# Designing a nanobody against a YlzJ-like protein

The target is a small YlzJ-like protein from Paenibacillaceae. Its binding site combines one face of a helix near the N-terminus with an adjacent strand and loops.

Target sequence: MSNMHELKMAVTLEHHVVLTLEDGNSIVGLPKWGHRPEKVQIRTVEGAVWVMLEEIKHVTRIIPMQF

Starting nanobody sequence: DVQLQASGGGSVQAGGSLRLSCVASQNIENFFGMGWYRQVPGSQRERVALIADGRIYYAGSVEGRFTISRDNAKNSIYLQMNNLKPEDSAVYYCRATEWGDYWGQGTQVTVSS

Numbering runs sequentially along each chain rather than following an antibody scheme. All structures and binding outcomes here come from computation, not experiment.

Every mutation is in the nanobody, and residues belong to it unless marked as the target's. Each variant is built on and compared with the reference, the best design so far. Its mutations carry forward only if it becomes the new reference.

## Across the binding loops

Problem: Tyr57 in CDR2 rests against target Leu13, while Gly100 in CDR3 grazes target Trp33 and His35. What does p.Tyr57Lys/p.Gly100Tyr do?

Solution: Predicted affinity is essentially unchanged. Lys57 meets target Leu13 and Phe67, Tyr100 hydrogen-bonds to the backbone of target His35, and framework residues Tyr37 and Arg47 engage target Glu14. Losses may offset these gains, including the backbone hydrogen bond between Trp99 and target His35.

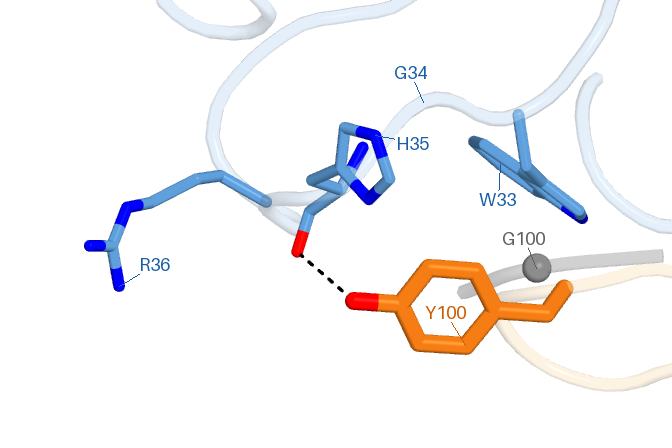
The p.Gly100Tyr mutation beside target Trp33, Gly34 and His35, with the old residue gray, the new one orange and the target blue. These views use one predicted model apiece and draw its polar contacts as dashes; the discussion ignores those that don't recur across predictions.

Problem: Phe32 in CDR1 covers target His5, Lys8, Met9 and Thr12, and Arg95 in CDR3 hydrogen-bonds to the backbone of target Val11 and Thr12. How does p.Phe32Gln/p.Arg95Leu fare?

Solution: Predicted affinity falls sharply, and no reliable complex emerges. Glutamine lacks the ring's broad nonpolar face, and leucine's side chain cannot donate hydrogen bonds. Either loss could be responsible.

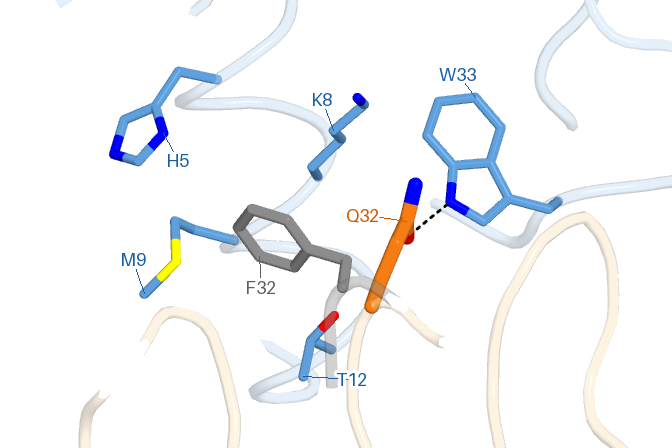
The p.Phe32Gln mutation near target His5, Lys8, Met9 and Thr12.

Problem: Tyr58 in CDR2 has no lasting contact with the target. What follows from p.Tyr58His?

Solution: The variant is predicted to bind far more tightly and becomes the reference. His58 only brushes target Phe67, but Tyr37 gains a hydrogen bond to target Glu14, and Arg47 forms a salt bridge with it while contacting target Phe67. The smaller ring may let the framework settle closer. Similar Glu14 bonds appear in the first variant without benefit, however, so contacts explain this only partly.

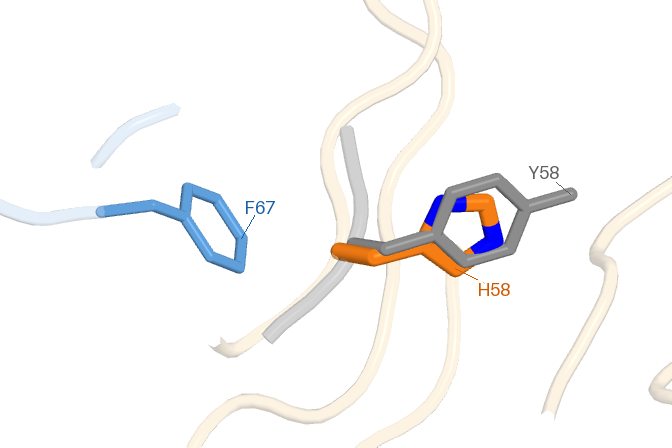
The p.Tyr58His mutation beside target Phe67.

## CDR2 and target Leu13 and Phe67

Problem: In the new reference, Leu50 of CDR2 touches target Phe67, Tyr57 touches target Leu13 and Phe67, and Tyr102 of CDR3 hydrogen-bonds to target His35. What happens with p.Leu50Pro/p.Tyr57Arg/p.Tyr102Val?

Solution: Predicted affinity drops steeply, leaving the binding mode uncertain. Proline may distort the strand leading into CDR2, and valine cannot make tyrosine's hydrogen bond, but the three effects cannot be separated.

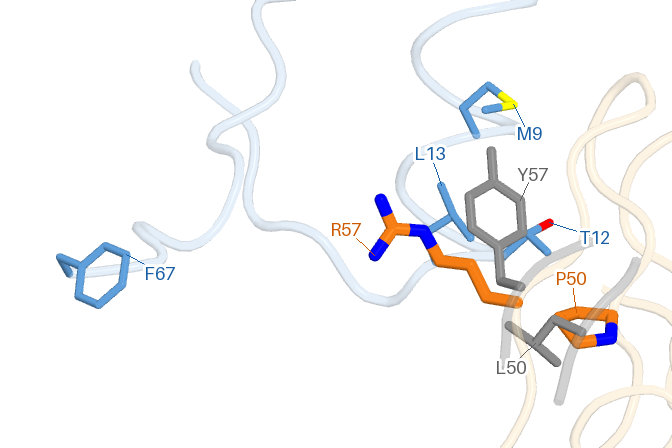
The p.Leu50Pro and p.Tyr57Arg mutations near target Leu13 and Phe67.

Problem: Leu50 and Tyr57 share the contact with target Phe67. How does p.Leu50Ile/p.Tyr57Asp compare?

Solution: It is predicted to bind much more weakly, with no dependable placement. Aspartate's short, charged side chain probably suits this hydrophobic patch poorly, and isoleucine's branching near the backbone may also disturb the fit.

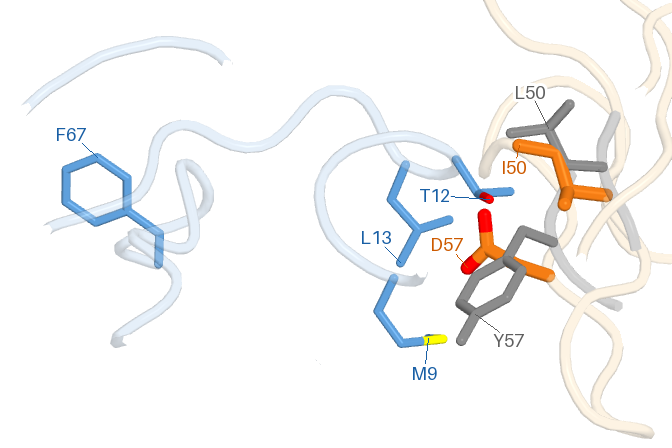
The p.Leu50Ile and p.Tyr57Asp mutations near target Leu13 and Phe67.

Problem: Tyr57 lies against target Leu13 and Phe67, and Glu98 in CDR3 forms a salt bridge with target Lys8. What is the effect of p.Tyr57Gly/p.Glu98Ser?

Solution: Predicted affinity falls a long way. Gly57 hardly reaches target Phe67, and Ser98 has a backbone hydrogen bond to target Trp33 in place of the salt bridge. Arg95 also comes close to the like-charged target Lys32. Lost hydrophobic cover and poorer charge pairing may both contribute.

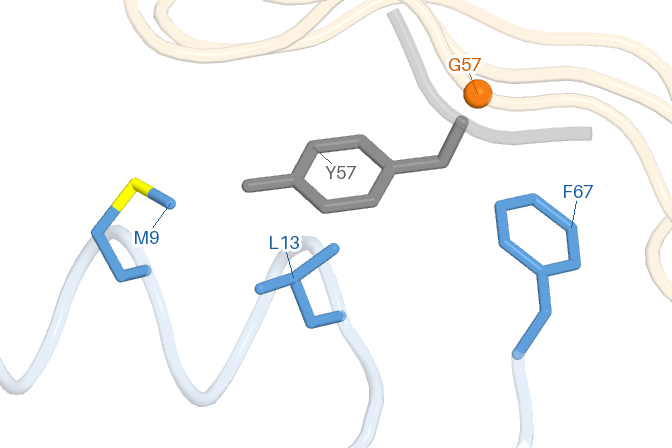
The p.Tyr57Gly mutation near target Met9, Leu13 and Phe67.

## The CDR3 tip and the other loops

Problem: Trp99 contacts target Met4, Trp33 and Pro37 and shares a backbone hydrogen bond with target His35. Tyr57 covers target Leu13 and Phe67. What does p.Tyr57Phe/p.Trp99Asp change?

Solution: Predicted affinity holds about level. Phe57 keeps both partners, whereas Asp99 only skims target Trp33 and His35. Ala52 now reaches target Leu13, and the Glu98 backbone bonds to target Trp33. Despite its many contacts, the tryptophan appears dispensable here.

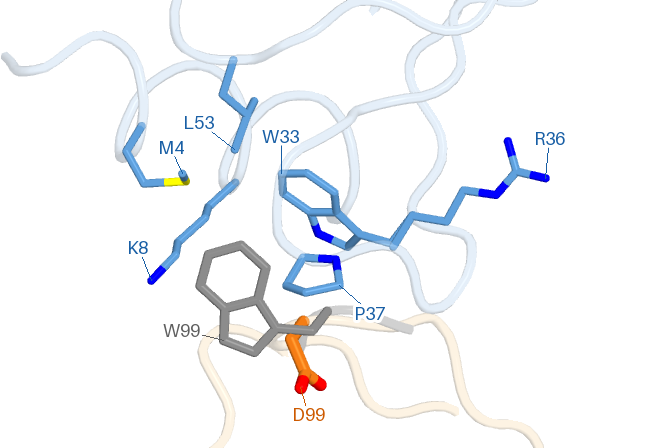
The p.Trp99Asp mutation near target Met4, Trp33 and Pro37.

Problem: Gly33 in CDR1 grazes target Thr12, Trp99 lies against target Met4, Trp33 and Pro37, and Gly100 lightly touches target Trp33 and His35. How does p.Gly33Ser/p.Trp99Ile/p.Gly100Phe perform?

Solution: The variant is predicted to bind far more weakly. Yet Ser33 hydrogen-bonds to target Thr12, Ile99 retains target Met4 and Pro37, and Phe100 meets target Gly34 and His35. Tyr37, Ala52 and Tyr102 each lose a contact, suggesting that the new side chains shift the fit, though no single cause is clear.

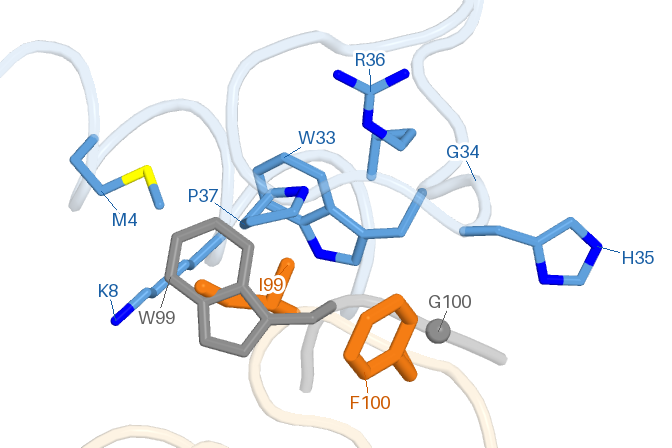
The p.Trp99Ile and p.Gly100Phe mutations near target Met4, Trp33, His35 and Pro37.

Problem: Tyr57 sits against target Leu13 and Phe67. What does p.Tyr57Phe do alone?

Solution: It is predicted to bind about as tightly as the reference. Both contacts persist, so the hydroxyl seems to add little on this nonpolar patch.

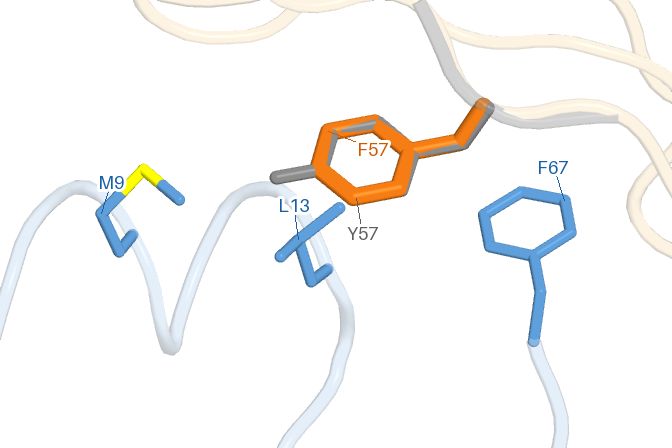
The p.Tyr57Phe mutation beside target Leu13 and Phe67.

Problem: Glu98 pairs with target Lys8. What comes of shortening it with p.Glu98Asp?

Solution: Predicted affinity scarcely moves. The salt bridge disappears, and the Asp98 backbone hydrogen-bonds to target Trp33. Either the bridge is worth little or the new bond compensates.

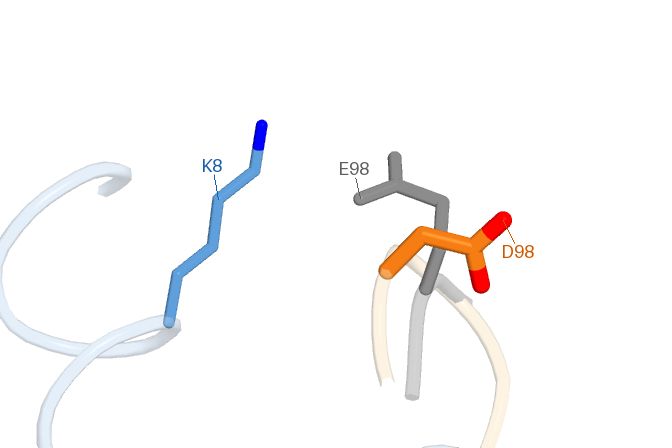
The p.Glu98Asp mutation beside target Lys8.

## Around target Thr12

Problem: Thr97 in CDR3 touches target Thr12, while Leu50 and Tyr57 both meet target Phe67. What results from p.Leu50Ile/p.Tyr57Gln/p.Thr97Ile?

Solution: Predicted affinity falls heavily, and the complex cannot be modelled with confidence. Ile97 might crowd target Thr12, and Gln57 offers a more polar surface. Ile50 again accompanies a large loss, but its own share is unknown.

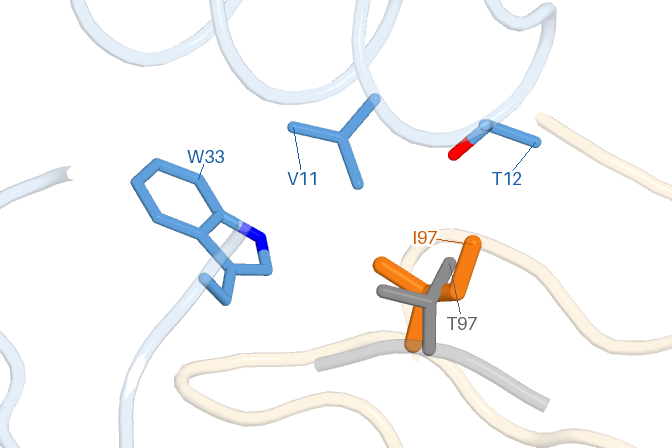
The p.Thr97Ile mutation near target Val11, Thr12 and Trp33.

Problem: Ala52 in CDR2 contacts target Thr12, and Tyr57 contacts target Leu13 and Phe67. How does p.Ala52Val/p.Tyr57Phe compare?

Solution: There is no clear change in predicted affinity. Val52 spans target Met9, Thr12 and Leu13, and Phe57 keeps its partners, but Asp53 stops resting against target His5. Valine evidently fits, perhaps at its neighbour's expense.

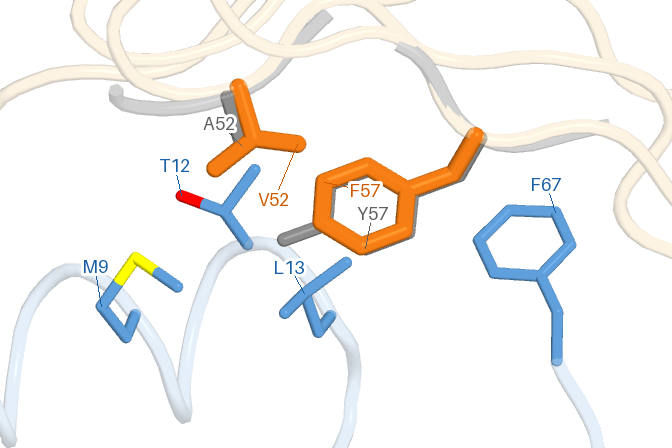
The p.Ala52Val and p.Tyr57Phe mutations near target Met9, Thr12, Leu13 and Phe67.

Problem: Ala52 meets target Thr12 with just a methyl group. What does p.Ala52Gly do?

Solution: The variant is predicted to bind much more weakly and finds no convincing position. Since alanine and valine both fit, a small nonpolar side chain probably fills space against the helix. Glycine may also loosen CDR2.

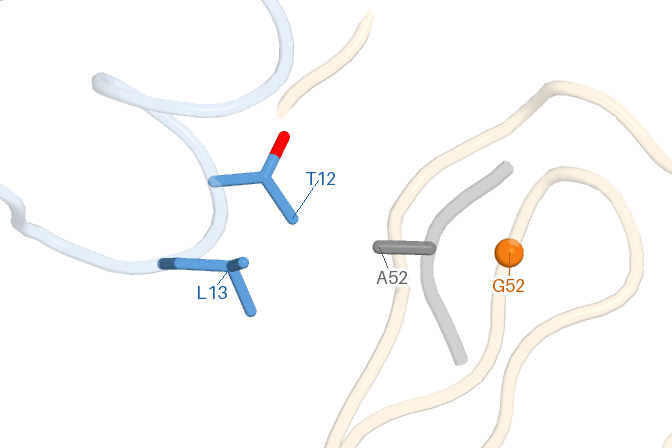
The p.Ala52Gly variant laid onto the reference's pose, beside target Thr12 and Leu13.

Problem: Tyr57 covers target Leu13 and Phe67, Thr97 touches target Thr12, and Gly100 brushes target Trp33 and His35. What follows from p.Tyr57Pro/p.Thr97Asn/p.Gly100Pro?

Solution: A large fall in predicted affinity follows, with no trustworthy docking arrangement. Prolines restrict the backbone and could reshape both CDR2 and CDR3. The asparagine's contribution is unresolved.

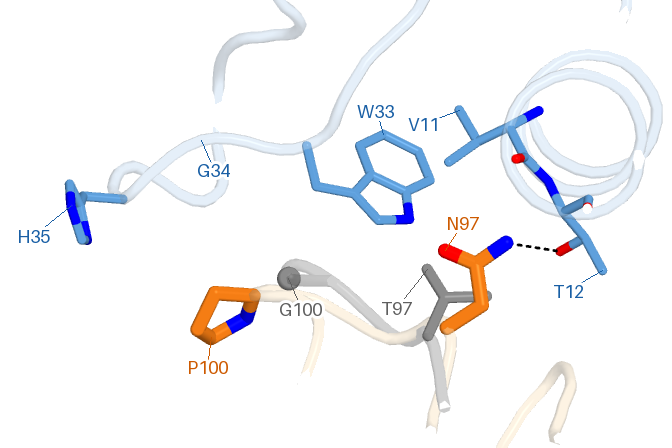
The p.Thr97Asn and p.Gly100Pro mutations near target Thr12, Trp33 and His35.

Problem: Gly33 makes only slight contact with target Thr12. How does p.Gly33Asp fare?

Solution: Predicted affinity plunges, and the nanobody's placement becomes uncertain. There may be too little room for a side chain against the helix, which would also fit the earlier Ser33 variant. Burying a charge would add to the cost.

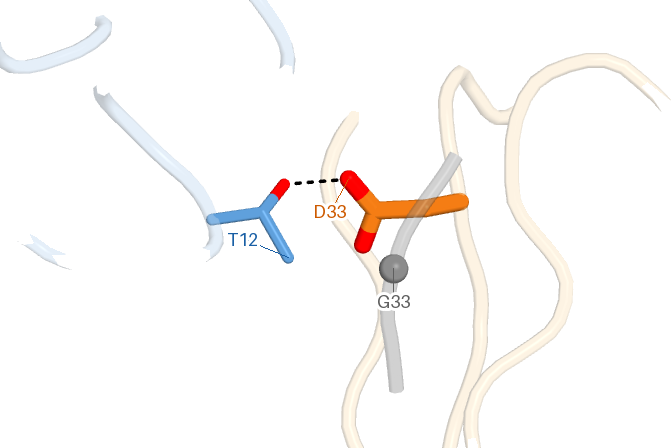
The p.Gly33Asp mutation beside target Thr12.

Problem: Arg95 hydrogen-bonds to the backbone of target Val11 and Thr12, near the end of the helix. What happens with p.Arg95Lys?

Solution: The variant is predicted to bind more weakly. Lys95 loses those bonds and only grazes target Glu14, which also loses its salt bridge with Arg47. Positive charge alone seems insufficient: arginine's longer, forked side chain can reach several backbone carbonyls at once.

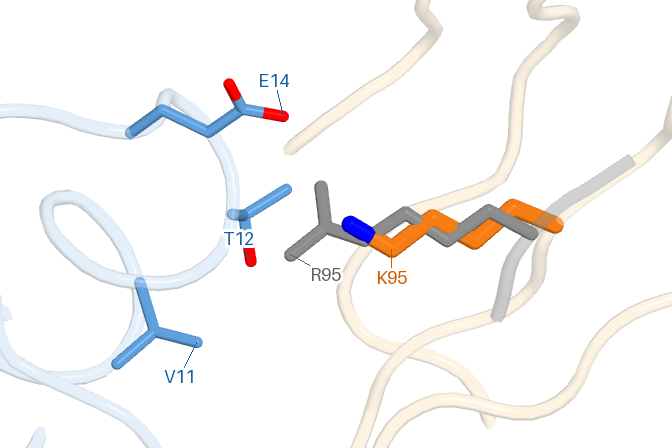
The p.Arg95Lys mutation near target Val11, Thr12 and Glu14.

## The target helix and its surroundings

Problem: Phe31 in CDR1 has no stable target contact, Tyr57 meets target Leu13 and Phe67, and Trp99 meets target Met4, Trp33 and Pro37. What does p.Phe31Leu/p.Tyr57Phe/p.Trp99Asp do?

Solution: Predicted affinity rises, and this variant becomes the reference. Phe57 keeps its contacts, Asp99 skims target Trp33 and Gly34, and Leu50 and Ala52 gain contacts on the helix. Those two mutations were neutral as a pair, so Leu31 makes the difference in this setting. It has no lasting target contact either, and may act by adjusting CDR1.

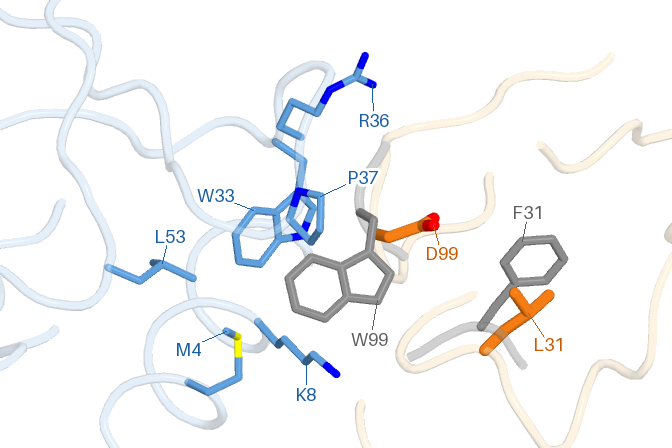
The p.Phe31Leu and p.Trp99Asp mutations, with target Met4, Lys8, Trp33 and Pro37.

Problem: Phe32 now lies against target His5, Lys8 and Met9, Leu50 against target Thr12, Leu13 and Phe67, and Asp99 lightly against target Trp33 and Gly34. How does p.Phe32Asp/p.Leu50Trp/p.Asp99Ile perform?

Solution: It is predicted to bind far more weakly, without a credible bound arrangement. Asp32 replaces an aromatic face with a charge, and Trp50 may be too bulky, but neither is tested alone.

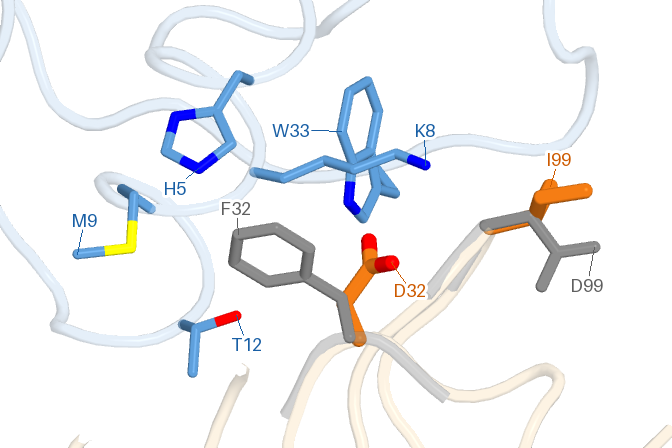
The p.Phe32Asp and p.Asp99Ile mutations laid onto the reference's pose, near target His5, Lys8, Met9 and Trp33.

Problem: Ala52 touches target Thr12 and Leu13, and Asp53 in CDR2 hydrogen-bonds to target His5. What is the effect of p.Ala52Val/p.Asp53Glu?

Solution: The variant is predicted to bind more tightly and becomes the reference. Val52 adds target Met9, Glu53 keeps both the bond and the packing with target His5, and Phe32 and Thr97 pick up contacts with target Thr12 as Leu50 loses one. Glutamate's extra length may preserve the His5 contact that aspartate lost beside valine earlier, although neither mutation is isolated.

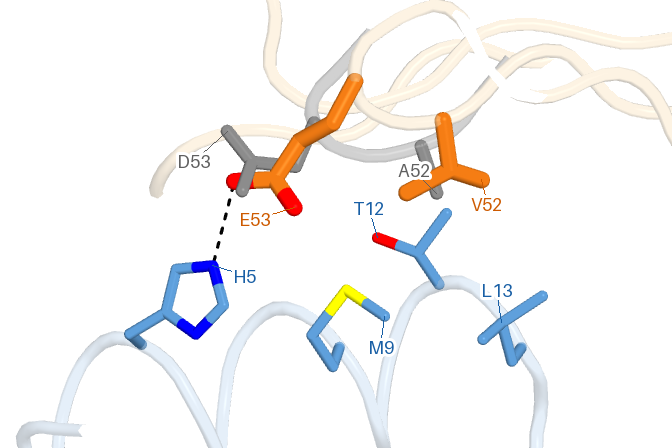
The p.Ala52Val and p.Asp53Glu mutations beside target His5, Met9, Thr12 and Leu13.

## What the predictions favor

The best design carries p.Phe31Leu/p.Ala52Val/p.Asp53Glu/p.Tyr57Phe/p.Tyr58His/p.Trp99Asp. It is predicted to bind far more tightly than the starting nanobody, through a confidently modelled interface.

Final sequence: DVQLQASGGGSVQAGGSLRLSCVASQNIENLFGMGWYRQVPGSQRERVALIVEGRIFHAGSVEGRFTISRDNAKNSIYLQMNNLKPEDSAVYYCRATEDGDYWGQGTQVTVSS

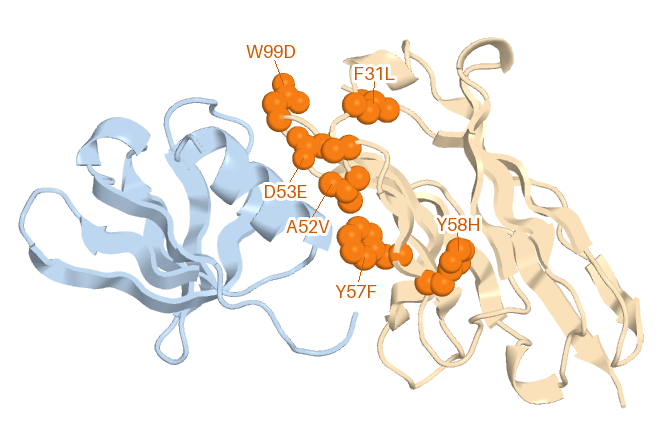
The final complex, with the target pale blue, the nanobody pale orange and side chains that differ from the start as orange spheres.

The predictions favor a close, mostly nonpolar fit along the target helix. Phe32 lies across target His5, Lys8, Met9 and Thr12, with glycine at 33 and a small hydrophobic residue at 52. Leu50 and an aromatic ring at 57 cover target Leu13 and Phe67.

Polar contacts frame this core. Arg95 holds the backbone of target Val11 and Thr12, Thr97 bonds to target Thr12, Glu53 meets target His5, and Tyr37 and Arg47 engage target Glu14. Position 98 accepts either acidic residue, and 99 does not need tryptophan. His58 and, in the setting tested, Leu31 are favored despite little direct contact.

The clearest things to avoid are aspartate at 33, glycine at 52 and lysine at 95. Replacing Phe32, Leu50 or Thr97, or adding prolines, also accompanies large losses in predicted affinity, though only in combination with other mutations.